# A nanobody against the Abi-alpha protein of Streptococcus

The target was the Abi-alpha protein from Streptococcus, or possibly one domain of it. The site consisted of largely hydrophobic β-strand surface and neighboring loops, including a stretch near the N-terminus.

Target sequence: MITKLLKTPEDEYHDFKPKWHSDNSELVRDILNFVNTIHHEDCYIIFGVSDNGDIIGLEEDSNRKNTETLSDLLHKLYLSTNTQISVKVESISIENKEIDILTIFNTDLVPVYLTRDYKPKGAKGLSSGLIYSRTGAINTPRNESTSFEIINSLFKKHNKLDTSIQEQYKKY

The binder was a 115-residue nanobody (VHH), numbered sequentially along its chain rather than by an antibody scheme.

Starting binder sequence: QVQLQESGGGLVQAGGSLRLSCAASGSTLEDGPVTWYRQAPGKQREWVATMISDIVIMYASSVEGRFTLSRDNAKNTVYLQMNSLKPEDTAVYYCNLLKNGVEYWGQGTQVTVSS

A model of the two together, with the target as the first chain:
């Protein structure tokens, strides 16, 4: 019998994928969707599990990344904020199949977006200036920004952090 | 030194309930995924459930709707509430914390479900 899992429905906090992205620009787009949150919780991508809960495993997935390689990829991006996108990758074993858990840590320094195009060899690429944000279980499409209402909310989240900084500067 | 201690096992009749506890010292249970496994005599260790966060939880289909994971961060303890227990649930239950690529295991707690 194929082991299935009961999982929480995909939402603005997490997603399940049967395998790692073969196109690094798609991986970066997913991460940008998850880092740009109006909420204050960490987000997760669980690899090796299908949308309907089948445990597939990653033993033959040549696109797997660990914390170091993913962090190095993200550090090479030209981003709108000084904050590096903070991630970790942890692996668990379920029924002798490997599952990777990608944690995308929450930040108040949003929106995070590319200031230069990102097109690694063989990838579809991502254009600078587009603001991705996951709303419910839906990522922003590759060729557009999220809605103005979400963008405004991201700046409101940022400005709560910046209000303390701005008040300090006003004393001069 | 990370140490995990399971408790709450015992003998229960089919249809009954138990709550297992996994208490940690030397690390917080928020540091990584927490997993329950179980192993019946002569069988392979079976995955039961994993808590990635308070929101992101996965359960084996064999325990679907009967078992519930929760966490009390103040007590640094994860709970496995087991309802509607069946004889097939009889096993030693193990708690596992994955932290920085290293697995930490408890010693296990016996659950026995009589028909």
């Amino acid at each position: 019998m194929i082991t299935k899992l009961l999982k929480t429905p995909e939402d603005e906090y997490h997603d399940f994928k049967p395998k790692w992205h073969s196109d690094n620009s798609e991986l970066v787009r997913d991460i940008l969707n998850f880092v740009n949150t109006i909420h204050h919780e960490d987000c997760y991508i669980i690899f090796g599990v299908s949308d309907n809960g089948d445990i597939i495993g990653l033993e033959e997935d040549s696109n797997r990344k660990n914390t170091e390689t993913l962090s190095d990829l993200l550090h090479k991006l030209y981003l709108s904020t000084n904050t590096q996108i903070s991630v970790k990758v942890e692996s668990i074993s379920i029924e002798n199949k490997e599952i990777d858990i990608l944690t995308i840590f929450n930040t108040d320094l949003v929106p995070v977006y590319l200031t230069r195009d990102y097109k690694p060899k063989g990838a579809k690429g991502l254009s600078s200036g587009l603001i991705y944000s996951r709303t419910g279980a839906i990522n922003t499409p590759r060729n557009e920004s999220t809605s103005f209402e979400i963008i405004n909310s991201l700046f409101k989240k940022h400005n709560k952090l910046d209000t303390s900084i701005q008040e300090q500067y006003k004393k001069y | 030194q990370v140490q995990l201690q399971e408790s709450g096992g015992g003998l229960v009749q089919a249809g009954g309930s138990l709550r297992l506890s996994c208490a940690a010292s030397g690390s917080t249970l928020e540091d990584g995924p927490v997993t329950w496994y179980r192993q019946a005599p002569g069988k392979q260790r079976e995955w039961v459930a994993t808590m990635i966060s308070d929101i992101v939880i996965m359960y084996a289909s064999s325990v679907e709707g009967r078992f519930t994971l929760s966490r009390d961060n103040a007590k640094n303890t994860v709970y496995l509430q087991m309802n509607s227990l069946k004889p097939e649930d009889t096993a030693v239950y193990y708690c596992n914390l994955l932290k920085n690529g290293v697995e930490y295991w408890g010693q296990g707690t016996q659950v026995t479900v009589s028909s």

All structures and binding changes described here were predicted by computation, not observed in experiments. Each design was built on and compared with the reference, meaning the best design up to that point. Mutations always refer to the binder.

## The CDR loops across the site

The first design carried I57W in CDR2, where the isoleucine only grazed target L6, K7 and T8. The binding prediction was essentially no change, and the starting design remained the reference. The tryptophan found no consistent contact, so its extra surface apparently went unused.

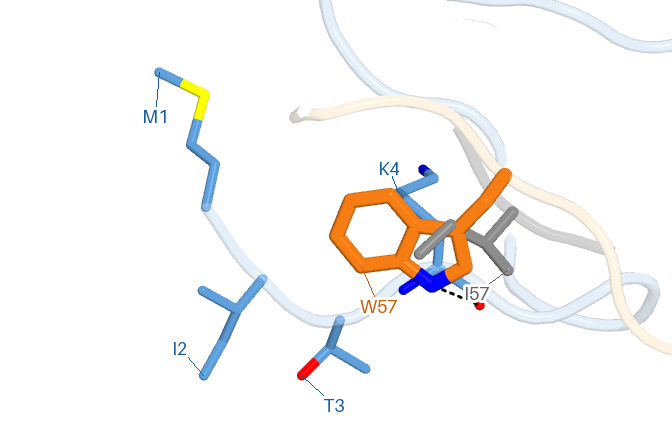
I57W near target M1, I2, T3 and K4, with the old side chain in gray, the new one in orange and target residues in blue. Throughout, dashed lines are the polar contacts of just the one model drawn; the text follows the consensus of the predictions, so the two can differ.

D31N+S53N altered CDR1 and CDR2 together. Binder D31 had made a backbone hydrogen bond with target K88, while S53 rested against target Y44. The pair was expected to lower affinity sharply and was dropped. The complex could not be modelled with confidence. Removing a negative charge near K88 or crowding Y44 might have been responsible, but the two effects could not be separated.

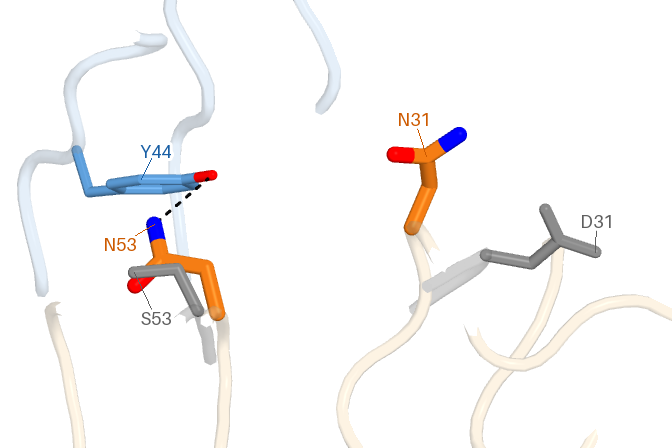
D31N+S53N, shown with target Y44.

In V56I+L98I, the CDR2 valine had lain against target H14 and Y44, and the CDR3 leucine against target E90, S91 and I92. Versus the reference, this design was predicted to bind about equally well, and it was not kept. Binder I56 retained the valine's partners, I98 lost S91, and binder N100 gained a backbone hydrogen bond with target E90. These conservative hydrophobic swaps seemed to be tolerated, although opposing effects could have cancelled.

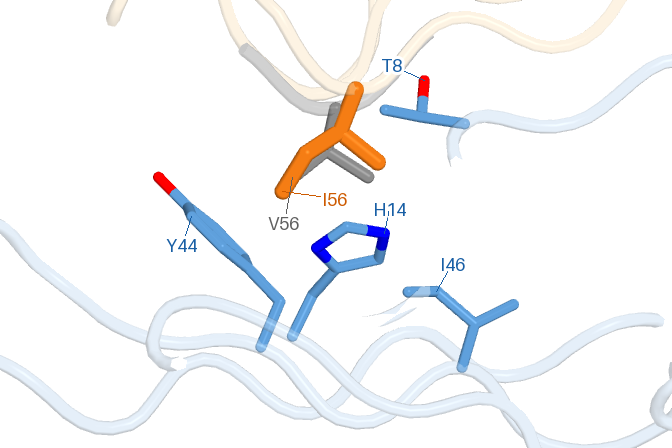
V56I, shown with target T8, H14, Y44 and I46.

## CDR1 and the target strands

P33L replaced a proline that sat against target E90, I92 and I101. The prediction was a loss of binding, so proline stayed. No reliable pose emerged to explain the result. Leucine suits hydrophobic neighbors in general, but its shape may have fitted this spot poorly.

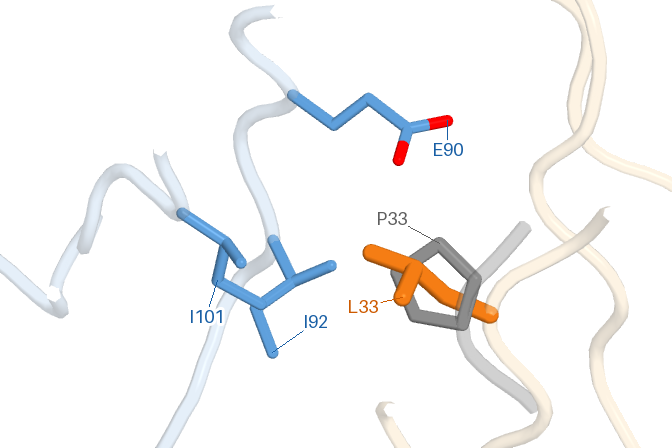
P33L, shown with target E90, I92 and I101.

Next door, G32D added a side chain to a glycine that had only brushed target E90. It was expected to leave affinity about the same and was not adopted. The aspartate formed a salt bridge with target K88 but also lay close to the negatively charged E90. Attraction and repulsion plausibly offset each other, which is why a new charge should be judged against all its neighbors.

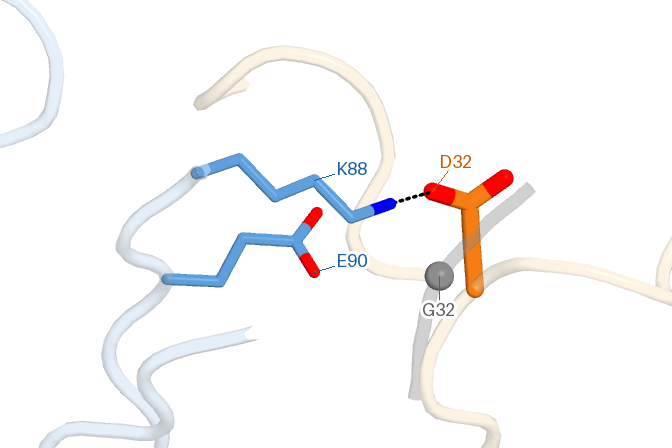
G32D, shown with target K88 and E90.

## CDR2 and the N-terminal region

I55Y changed a CDR2 residue that leaned on target Y13. This design was predicted to bind better and became the reference. The tyrosine kept Y13, reached target E41 and made a backbone hydrogen bond with target T8. A broad ring with a polar tip probably suited this mixed aromatic and polar surface better than isoleucine did.

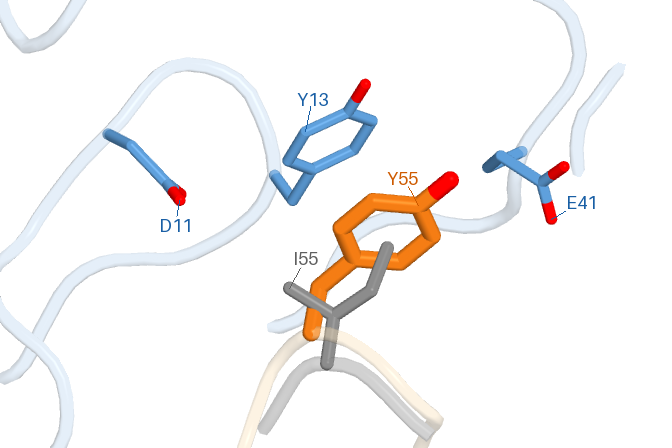
I55Y, shown with target D11, Y13 and E41.

Y59W+L98I came next. Binder Y59 had rested on target L6 and shared a backbone-to-backbone hydrogen bond with it, while L98 in this reference contacted target E90. The model called a gain in binding, and both mutations joined I55Y in the reference. The tryptophan preserved both interactions with L6, and I98 now lay against target I92. Elsewhere, binder I57 gained a backbone hydrogen bond with target T8, and binder M58 reached target I94. The segment from 57 to 59 may have settled more snugly, but neither mutation was tested alone, so the credit belonged to the pair.

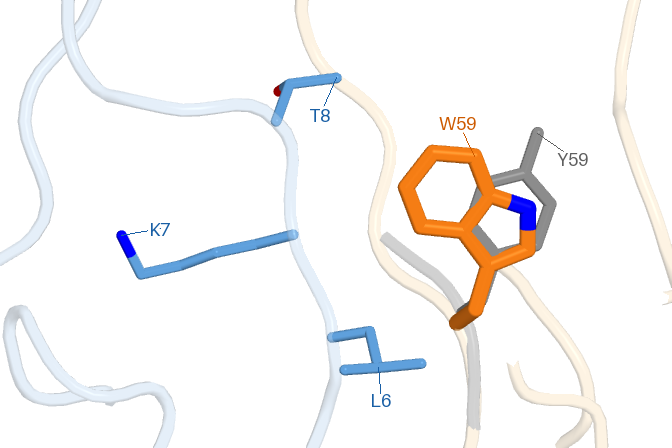
Y59W, shown with target L6, K7 and T8.

W59L then exchanged the ring that covered target L6 for a smaller aliphatic group. It was expected to lower affinity, and tryptophan was retained. The backbone hydrogen bond with L6 survived, but the packing against it disappeared, as did the bond between binder Y55 and target T8. Since both tyrosine and tryptophan had covered L6, a large aromatic side chain probably helped hold this stretch in place.

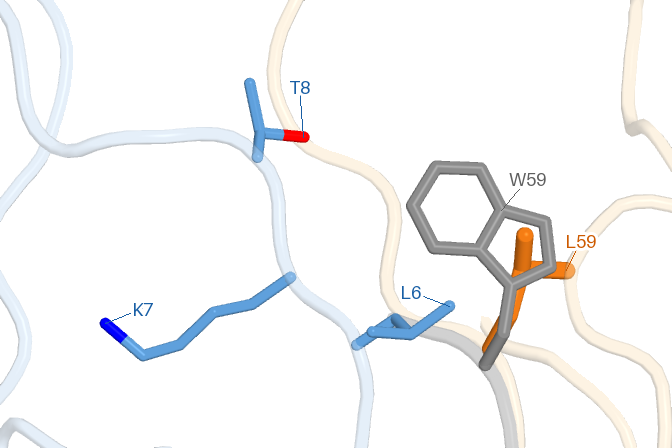
W59L, shown with target L6, K7 and T8.

## CDR2 over the strands and adjoining loops

I52D placed an acid where isoleucine nestled among target Y44, I46 and I101. The design was predicted to bind far worse than the reference and was discarded. It yielded no trustworthy pose. A likely cause was the cost of stripping water from a carboxylate among nonpolar groups, with no positive partner to compensate.

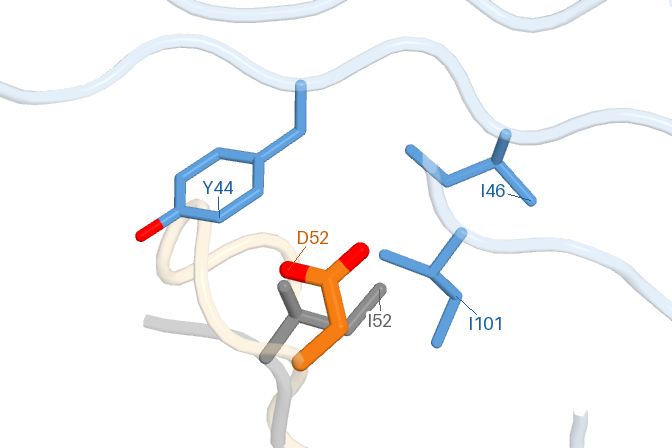
I52D laid onto the earlier design's pose, shown with target Y44, I46 and I101.

T50D changed a nearby threonine that touched target I92. The prediction was a large loss of binding, and the reference stood. Again the model could not place the binder confidently. Threonine offers a methyl group to a hydrophobic neighbor, whereas aspartate would probably have pressed a charge against it.

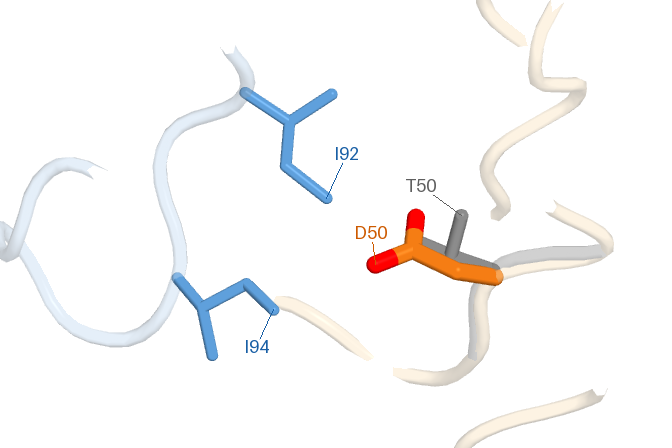
T50D laid onto the earlier design's pose, shown with target I92 and I94.

Y55K replaced the tyrosine that contacted target Y13 and E41 and hydrogen-bonded with T8. It was expected to weaken binding and was not carried forward. The binder adopted a different pose, in which the lysine had no lasting contact. Although E41 offered an opposite charge, a flexible lysine apparently could not supply the packing that tyrosine, or even isoleucine, had provided against Y13.

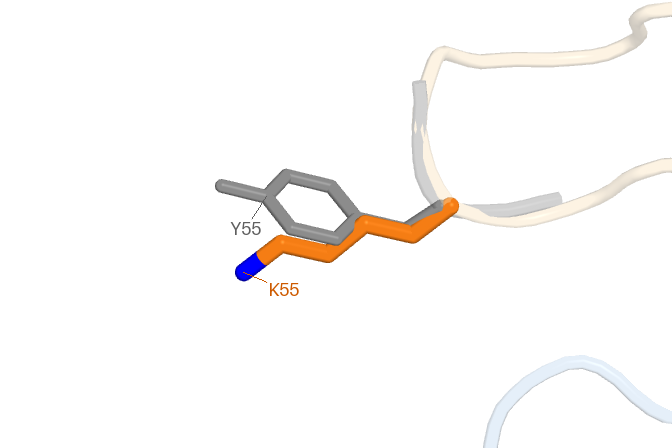
Y55K with the old binder laid onto the new pose, where no target residue is close enough to be drawn.

I52F put an aromatic ring in place of the isoleucine that met target Y44, I46 and I101. Relative to the reference, predicted binding was worse, so isoleucine remained. The phenylalanine kept those partners and added a backbone hydrogen bond with Y44, but binder M58 lost target I94. The larger group may have nudged the rest of CDR2 out of place. Together with the more damaging I52D, this suggested that the position needed both nonpolar character and a compact shape.

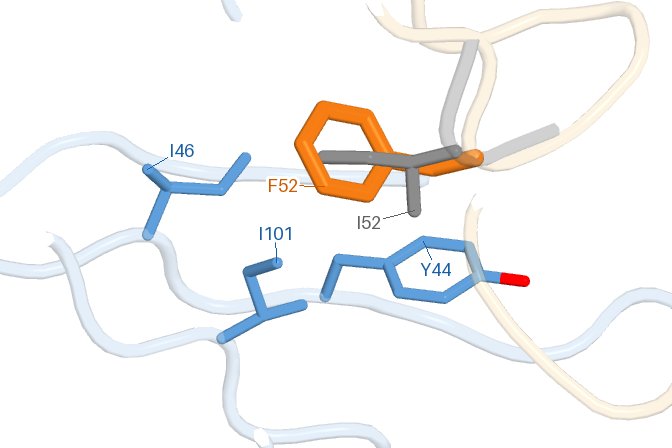
I52F, shown with target Y44, I46 and I101.

## Side chains around target E90 and I92

P33I revisited the CDR1 proline, which in the current reference touched only target I101. The computed result was a gain in binding, and this design became the reference. The isoleucine lay against both I101 and target E90. It branches closer to the backbone than leucine does, which may have let it fill the space more neatly. However, P33L had been made in the starting design, so shape was not the only difference between the two tests.

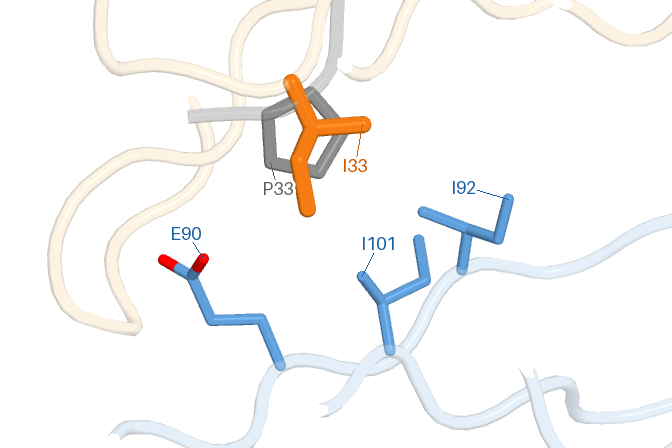
P33I, shown with target E90, I92 and I101.

M58F altered the CDR2 methionine that fitted against target L5, F16 and I94. It was expected to reduce affinity greatly and was rejected. The phenylalanine kept those neighbors and also touched target K7 and I92, so the contacts alone did not explain the loss. A rigid ring may have strained a space to which flexible methionine could adapt.

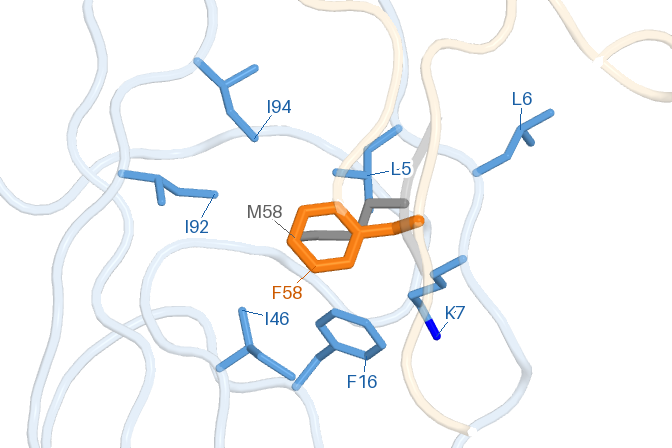
M58F, shown with target L5, L6, K7, F16, I46, I92 and I94.

K99Y changed a CDR3 lysine that made only glancing contact with target E90. The design was predicted to bind about as well as the reference, which stayed in place. The tyrosine also just skimmed E90, suggesting that this side chain lay too far toward the edge to matter much.

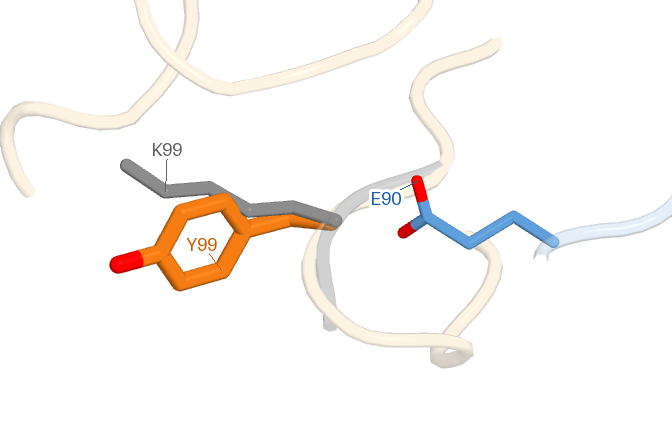
K99Y, shown with target E90.

## What the target wants from a binder

The best design overall carried P33I+I55Y+Y59W+L98I. It had a confidently modelled interface and was predicted to bind far better than the starting design.

Final binder sequence: QVQLQESGGGLVQAGGSLRLSCAASGSTLEDGIVTWYRQAPGKQREWVATMISDYVIMWASSVEGRFTLSRDNAKNTVYLQMNSLKPEDTAVYYCNLIKNGVEYWGQGTQVTVSS

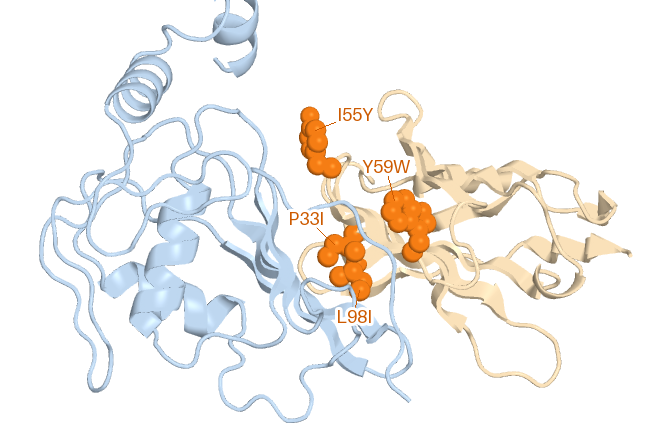
The whole final complex, with the target in pale blue, the binder in pale orange and the side chains that differ from the start as orange spheres.

The predictions favored an interface carried mainly by CDR2. Over the strands, they preferred a compact hydrophobe at binder 52 against target Y44, I46 and I101, a small uncharged threonine at 50 against target I92, and flexible methionine at 58 against target L5, F16 and I94. Toward the N-terminal region they favored aromatics: tyrosine at binder 55 against target Y13 and E41, and a large ring at 59 over target L6, with backbone hydrogen bonds to L6 and T8.

Isoleucine was favored at binder 33, and it was also retained at 98, though without separate evidence of benefit. Framework Y37 and W47 supported the modelled interface at target S93, L5 and I94 but were never varied. The mutations tried at binder 32, 57 and 99 made little predicted difference.

The predictions argued against acids at binder 50 and 52, phenylalanine at 52 and 58, lysine at 55, leucine at 33 and 59, and the D31N+S53N pair. Overall, they favored side chains matched to the shape and polarity of each spot over those that simply touched more of the target.